# Recognition of a bleomycin resistance protein by a minibinder

The target was the bleomycin resistance protein of Actinomycetes: MSLAQERQLGSPVPVLRVLDGAVGREFYELLGFELLWEHRFEPDMPLYQRLRRDDVTLDLSEHYGDGVPGTVIWVPVRDVRALHAELRPKLWAHQRPGLHEDAPGGPTFTVGDPYGNHLRFCQPPE

The starting binder was a miniprotein of 75 residues: GVNVYKPDPRLIEALRARVDEFTDEELKQIGREAFRRASEARIASAPEAEREALRVQFAAELEMYANRVLYLVGR

Backbone model:
Amino acid sequence: MSLAQERQLGSPVPVLRVLDGAVGREFYELLGFELLWEHRFEPDMPLYQRLRRDDVTLDLSEHYGDGVPGTVIWVPVRDVRALHAELRPKLWAHQRPGLHEDAPGGPTFTVGDPYGNHLRFCQPPE
Amino acid sequence: GVNVYKPDPRLIEALRARVDEFTDEELKQIGREAFRRASEARIASAPEAEREALRVQFAAELEMYANRVLYLVGR
């Protein structure tokens, strides 16, 4: 039996730093993410949340030391134009991301969250 | 206690009313000044042993807060 046949790792779950977890959650819910669970050790300690949309799971952390400010998450999308059309009216009050047809790796648009984390949505070639 | 990460709603309302008078960088600088004042007050009320760690933490969080202010005013 080859060691290559024994899988140990699942898909990574990015941890994104937020200063106010409720603010962060509200933004990602606008993008269609849903809360899976949340955790706080004590009522006035940092909040940690796990959110998911489709196959994308990400965490929002109020803990100092989690995440890296300015983090970019690259997200493959089945139909990036359809997603862009879905999200654009929801984001209108805050940002109007452009769809870049000529981006390396396929058509792409980028959405920034309230704390400077970025989701880069891209439809890779078949 | 006081949530140093929550921008004053009155400041946000005032900035939204006049947002066209400011560049993005000017808005961020206003946010930075507000955060510095709130964080300095929080540090001053903390035990002496904790103050340096709080200074380091709040310094690292300054740009995230400024981005939040920019987001709240529609930029």

The site combined loops, helices and strands of the target. Leu19, Val23, Phe27, Pro69, Pro114 and Tyr115 offered largely nonpolar surface, accompanied by Tyr64, His94 and the charged Arg17, Asp20 and Glu26. The binder laid its third helix across this site, while a loop near its N-terminus reached the target's Leu19.

Each candidate carried one mutation in the parent sequence, meaning the best binder found up to that point. All structures and outcomes described here were predicted by computation, and none was tested experimentally.

## Gln57Glu

Gln57, in the binder's third helix, rested against the target's Tyr64. Predicted binding worsened with Gln57Glu, and the parent sequence stood. The candidate could not be placed reliably on the target, so any penalty for putting a charge beside the aromatic ring remained conjecture.

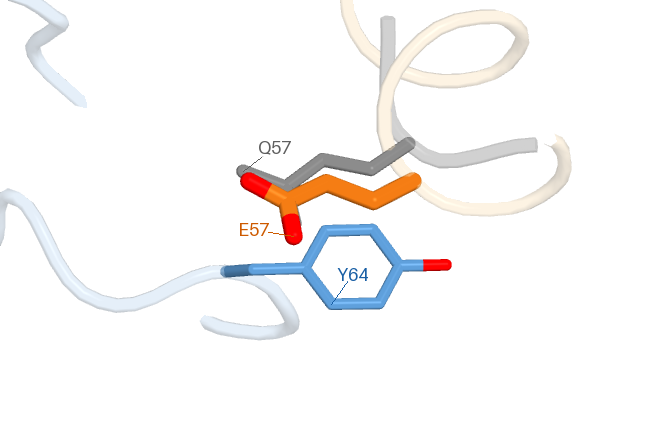
Gln57Glu beside the target's Tyr64, with the old side chain in gray, the new one in orange and the target residue in blue. Here and below, any dashes link polar atoms that lie close in one sampled model; some don't hold up in repeat predictions, and the text doesn't count them.

## Tyr5Phe

Tyr5, in the binder's N-terminal loop, lay against the target's Leu19. Tyr5Phe yielded a looser binder in the model and was set aside. No dependable bound arrangement emerged. Since phenylalanine retains the ring, the hydroxyl may have mattered, although no partner for it was evident.

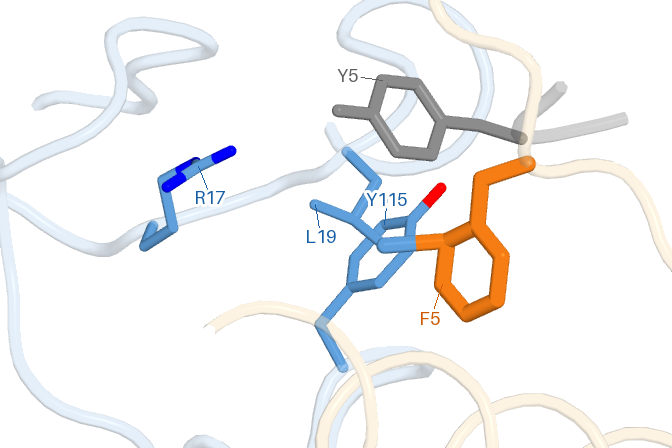
Tyr5Phe with the target's Arg17, Leu19 and Tyr115.

## Gly74Gln

Gly74, at the end of the third helix, only grazed the target's Ala93 and His94. With Gly74Gln, the binder was predicted to grip the target far better, and this candidate became the parent sequence.

The glutamine made equally little contact, and the gains appeared elsewhere. The binder's Tyr65 met the target's Leu19, while its Tyr71 reached the target's Val23 and formed a hydrogen bond with Glu26. Glutamine favors a helix much more than glycine does, so it may have steadied the segment presenting these tyrosines.

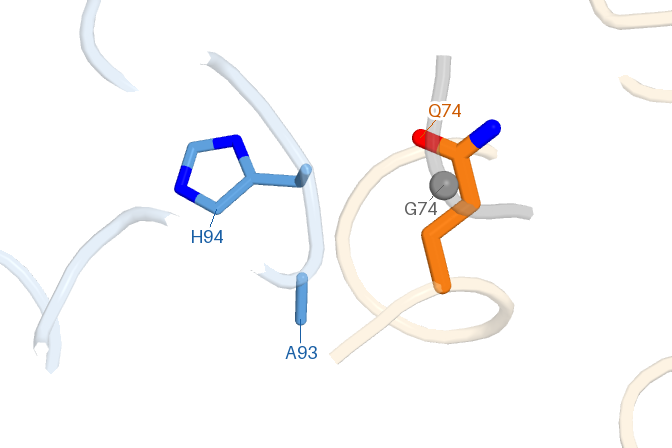
Gly74Gln with the target's Ala93 and His94.

## Asn67Met

Asn67, in the third helix, lightly brushed the target's Pro114, Tyr115 and Gly116. Computed binding worsened greatly with Asn67Met, and asparagine was retained. The modelled complex was too uncertain to show why. The long methionine side chain may have been hard to accommodate in this parent sequence.

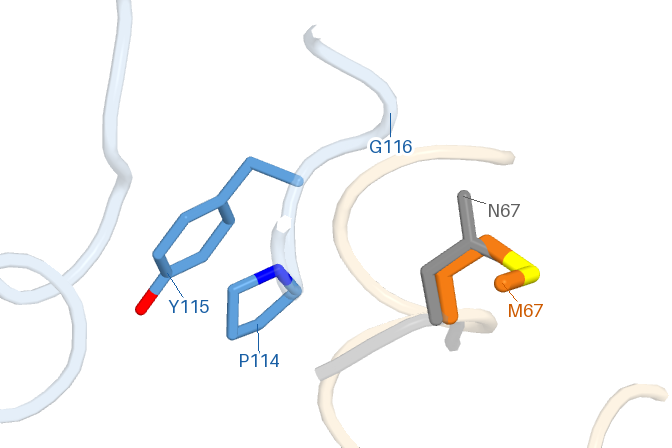
Asn67Met with the target's Pro114, Tyr115 and Gly116.

## Met64Gln

Met64 projected from the third helix among the target's Arg17, Val18, Leu19, Pro69 and Tyr115. Met64Gln yielded a much looser predicted binder and was discarded. Its position on the target was unresolved, but a polar amide would probably have shed water in these largely nonpolar surroundings without finding compensating hydrogen bonds.

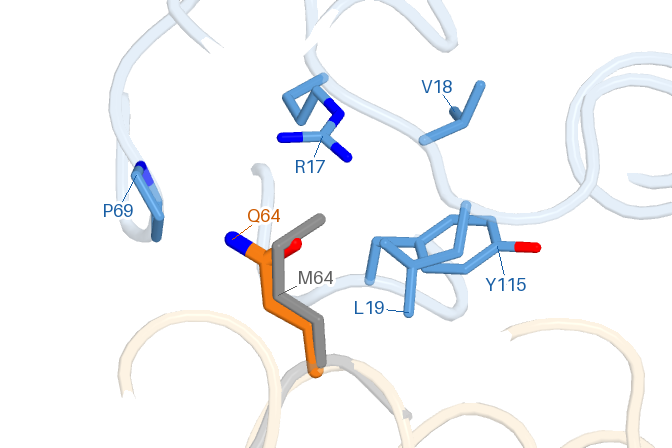
Met64Gln, laid onto the parent's pose, with the target's Arg17, Val18, Leu19, Pro69 and Tyr115.

## Met64Leu

The same methionine, nestled between the target's Leu19, Pro69, Tyr115 and their neighbors, was next changed to leucine. With Met64Leu, the binder was expected to grip better, and the mutation was carried forward.

Leu64 kept all of methionine's partners except Val18. The binder's Asn67 now met the target's Gly116 and hydrogen-bonded to the backbone of Tyr115, and its Glu61 settled against the target's Arg17. In exchange, binder Arg68 lost a hydrogen bond to target Tyr115, and binder Tyr71 lost its contacts with Val23 and Glu26. The shorter, branched side chain may have reseated the helix while preserving nonpolar contact.

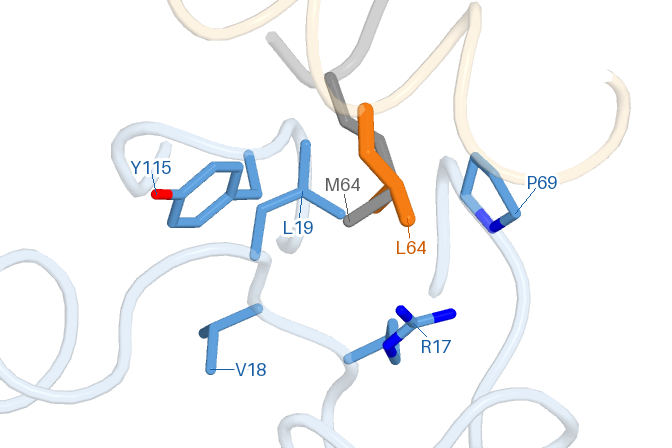
Met64Leu with the target's Arg17, Val18, Leu19, Pro69 and Tyr115.

## Leu64Ala

Leu64 in the new parent sequence touched the target's Arg17, Leu19, Pro69 and Tyr115. Predicted binding fell sharply with Leu64Ala, so leucine stayed. No trustworthy complex was obtained. A methyl group was presumably too small to fill the space that leucine or methionine had occupied.

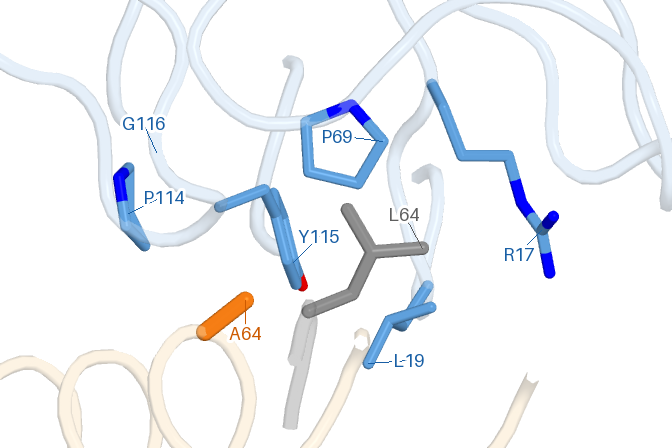
Leu64Ala with the target's Arg17, Leu19, Pro69, Pro114, Tyr115 and Gly116.

## Arg68Met

Arg68, a helical turn beyond Leu64, lay against the target's Val23 and Tyr115 and shared a main-chain hydrogen bond with Pro114. Arg68Met yielded a tighter binder in the model and became part of the parent sequence.

Methionine preserved those contacts, probably covering the nonpolar surface without the cost of partly burying a charge. The binder's Lys6 gained a salt bridge to the target's Asp20, and its Tyr71 recovered Val23 and the hydrogen bond to Glu26. Meanwhile, binder Glu61 and Leu64 ceased packing against target Arg17, and binder Asn67 lost its hydrogen bond to Tyr115.

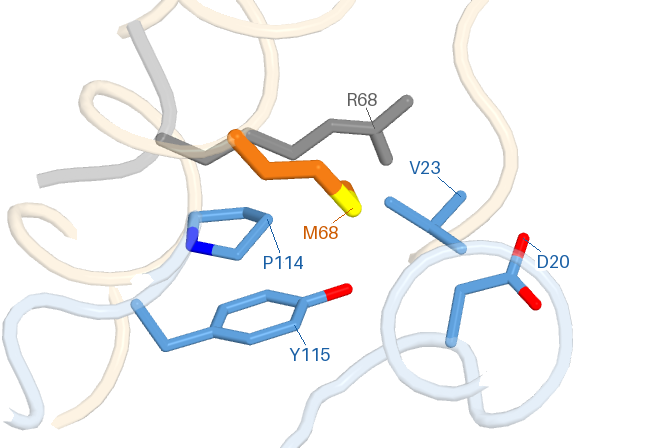
Arg68Met with the target's Asp20, Val23, Pro114 and Tyr115.

## Val4Pro

Val4, in the N-terminal loop, had no lasting contact with the target. With Val4Pro, the binder was predicted to grip worse, and valine was kept. Proline also found no stable partner, so contacts did not explain the result. Its ring may have constrained the loop carrying the binder's Tyr5 and Lys6.

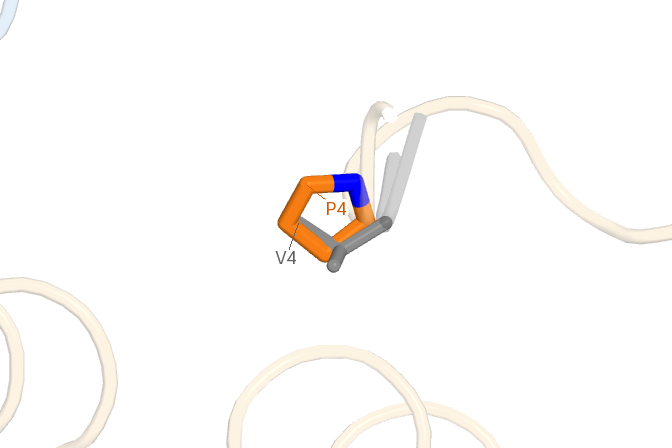
Val4Pro, with no target residue near enough to be drawn.

## Tyr71Asn

Tyr71, late in the third helix, contacted the target's Val23, Phe27, His94 and Pro114 and hydrogen-bonded to Glu26. Modelled binding deteriorated severely with Tyr71Asn, leaving the parent sequence unchanged.

Asparagine touched the target's Trp92, His94 and Pro114, forming hydrogen bonds to His94 and the Pro114 backbone, but it no longer reached Val23, Phe27 or Glu26. The new polar bonds apparently could not replace the span of the tyrosine.

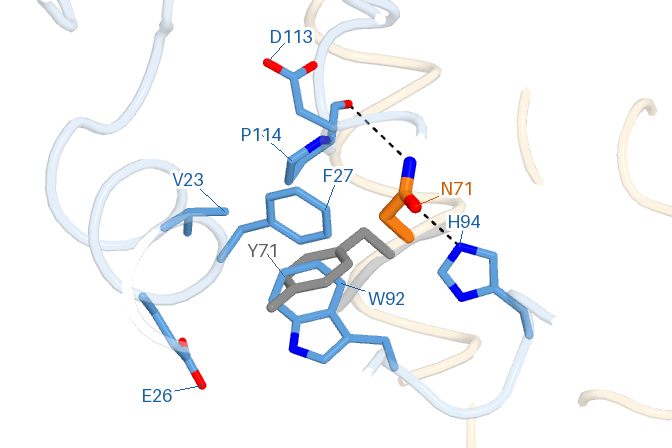
Tyr71Asn with the target's Val23, Glu26, Phe27, Trp92, His94, Asp113 and Pro114.

## Tyr5Glu

The binder's loop residue Tyr5 still leaned on the target's Leu19. Tyr5Glu yielded a looser predicted binder and was not adopted. Glutamate made no persistent contact, and the salt bridge from binder Lys6 to target Asp20 disappeared. The binder's Val4 and Met68 picked up Leu19, and its Asn3 bonded to the backbone of target Asp44. The loop seemed to have rearranged without making up for the missing tyrosine.

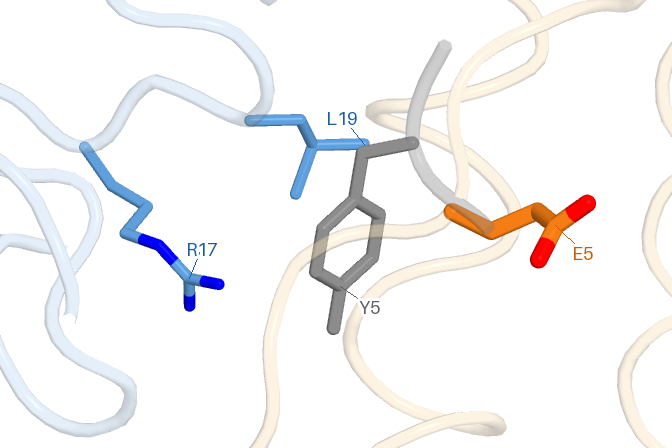
Tyr5Glu with the target's Arg17 and Leu19.

## Leu64Met

Leu64 now touched the target's Leu19, Pro69 and Tyr115. With Leu64Met, which restored the original residue, the computed grip was about the same, and leucine remained. Methionine reached the target's Arg17, Val18, Leu19 and Tyr115 but not Pro69. Leucine's earlier advantage therefore appeared to depend on context, since binder position 68 had changed from arginine to methionine in the meantime.

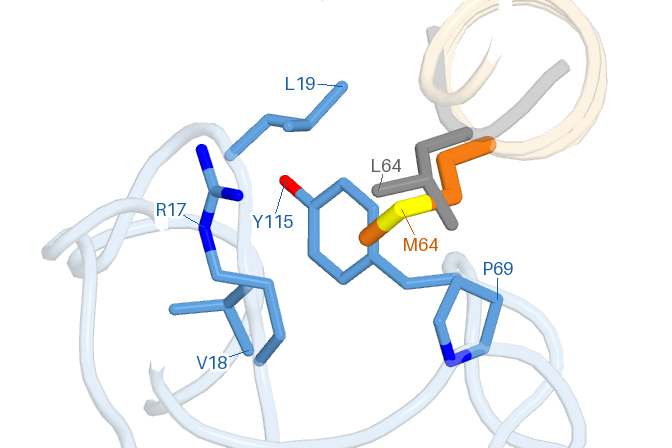
Leu64Met with the target's Arg17, Val18, Leu19, Pro69 and Tyr115.

## Ala34Val

Ala34, in the binder's second helix, made no sustained contact with the target. Predicted binding held with Ala34Val, and the parent sequence was kept. Valine likewise stayed out of the interface, which probably explained why the added bulk was tolerated.

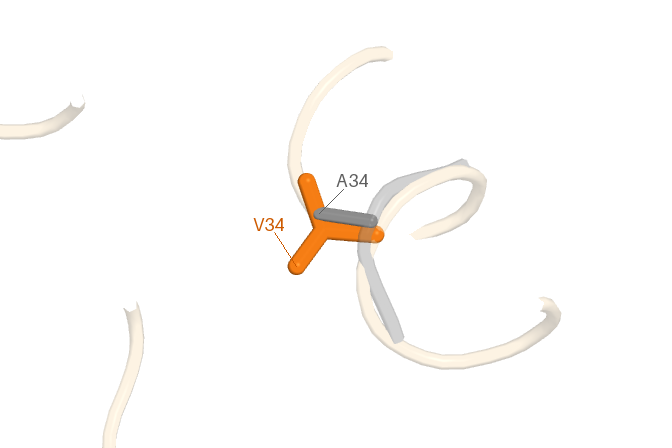
Ala34Val, with no target residue close enough to be shown.

## Met68Leu

Met68, in the third helix, covered the target's Val23 and Tyr115 and made the main-chain hydrogen bond to Pro114. Met68Leu yielded a looser binder in the model and was dropped.

Leucine kept the same partners. However, the binder's Tyr71 lost its hydrogen bond to target Glu26, and its Arg75 stopped packing against that residue, although binder Glu61 and Asn67 regained contacts. Flexible, unbranched methionine may have allowed the end of the helix to sit more favorably.

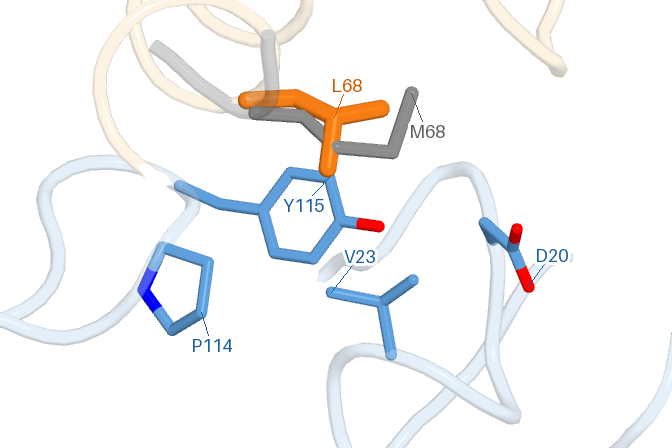
Met68Leu with the target's Asp20, Val23, Pro114 and Tyr115.

## Ala41Glu

Ala41, in the second helix, had no regular partner on the target. With Ala41Glu, the binder was expected to grip about equally well, and alanine stayed. Glutamate acquired no partner either, so its charge presumably lay too far from the site to matter.

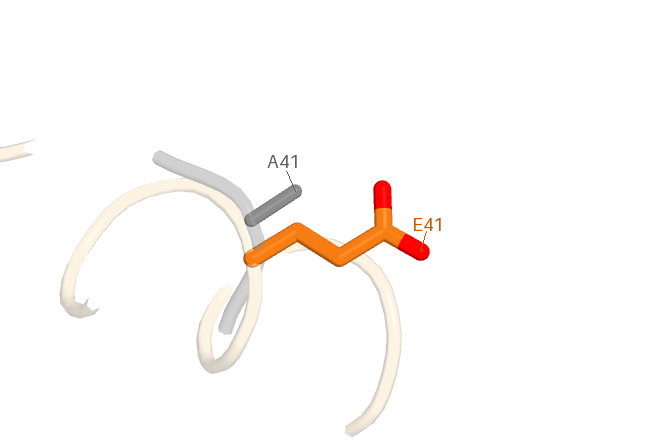
Ala41Glu, with no target residue within drawing range.

## Asn67Leu

The binder's Asn67 again only skimmed the target's Pro114, Tyr115 and Gly116. Computed binding held with Asn67Leu, which was not carried forward. Leucine touched the same residues just as lightly. Nonpolar character alone thus seemed unlikely to explain the earlier result with methionine, which could have reflected its shape or the different parent sequence.

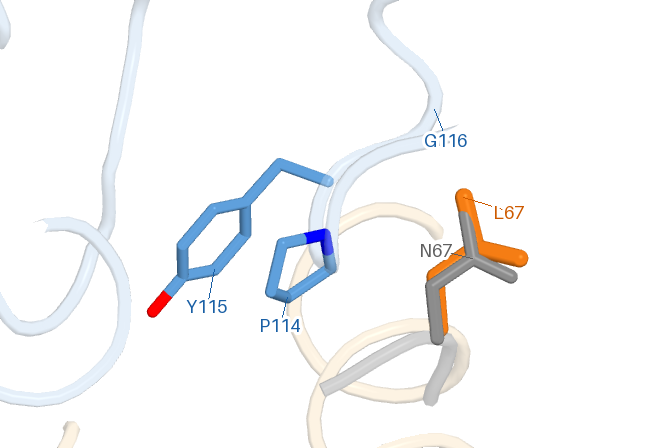
Asn67Leu with the target's Pro114, Tyr115 and Gly116.

## Tyr71Leu

The binder's Tyr71 spanned the target's Val23, Phe27, His94 and Pro114 while hydrogen-bonding to Glu26. Tyr71Leu yielded a far looser predicted binder and was rejected.

Like asparagine, leucine met Trp92, His94 and Pro114 but missed Val23, Phe27 and Glu26. Binder Leu64 also lost target Leu19, and binder Met68 lost its main-chain bond to Pro114. The two replacements together suggested a need for tyrosine's reach, though they did not separate the roles of ring and hydroxyl.

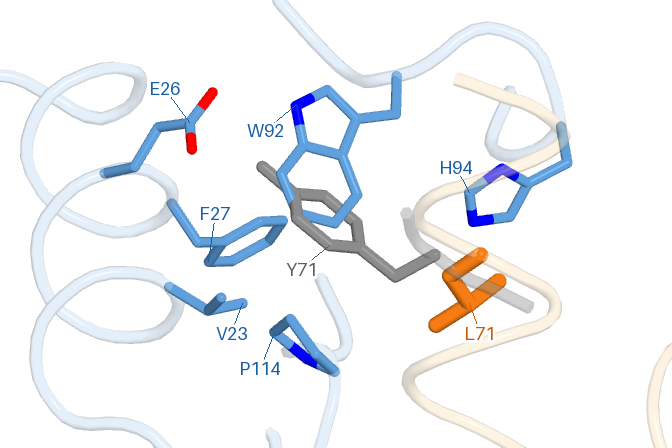
Tyr71Leu with the target's Val23, Glu26, Phe27, Trp92, His94 and Pro114.

## The resulting binder

The best design combined Gly74Gln, Met64Leu and Arg68Met. It had a confidently modelled interface and was predicted to bind far better than the starting binder.

Its sequence was: GVNVYKPDPRLIEALRARVDEFTDEELKQIGREAFRRASEARIASAPEAEREALRVQFAAELELYANMVLYLVQR

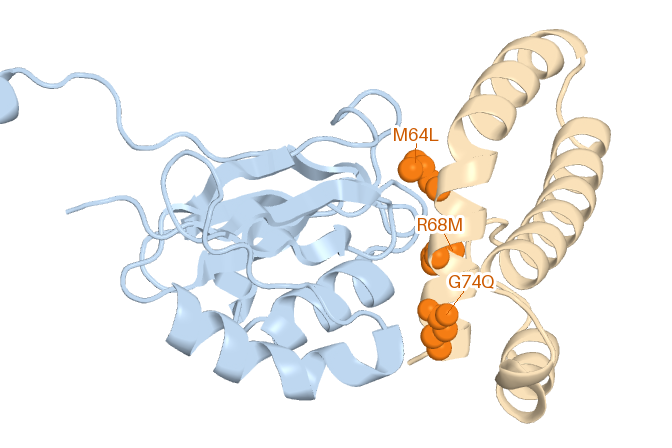
The final complex, with the target in pale blue, the binder in pale orange and the side chains that differ from the start as orange spheres.

## What the target asked of a binder

The predictions favored a helix presenting substantial side chains at binder positions 64, 68 and 71. Position 64 called for leucine or methionine against the target's Leu19 and Tyr115. Position 68 did best with methionine over Val23 and Tyr115, ahead of arginine and leucine. Position 71 favored tyrosine, spanning Val23, Phe27, His94 and Pro114 and bonding to Glu26. Glutamine was preferred to glycine at position 74, perhaps because it supported the helix.

Around this core, the models favored tyrosine at binder position 5 against the target's Leu19, and glutamine over glutamate at position 57 against Tyr64. The binder's Lys6, Glu61 and Arg75 formed salt bridges with the target's Asp20, Arg17 and Glu26, respectively, and its Tyr65 and Leu72 covered Leu19 and Val23, although none of these binder residues was varied.

The substitutions at positions 34 and 41 made little predicted difference. The models argued against proline at position 4 and phenylalanine or glutamate at 5, and most strongly against a small or polar residue at 64, methionine at 67, or a shorter side chain in place of Tyr71.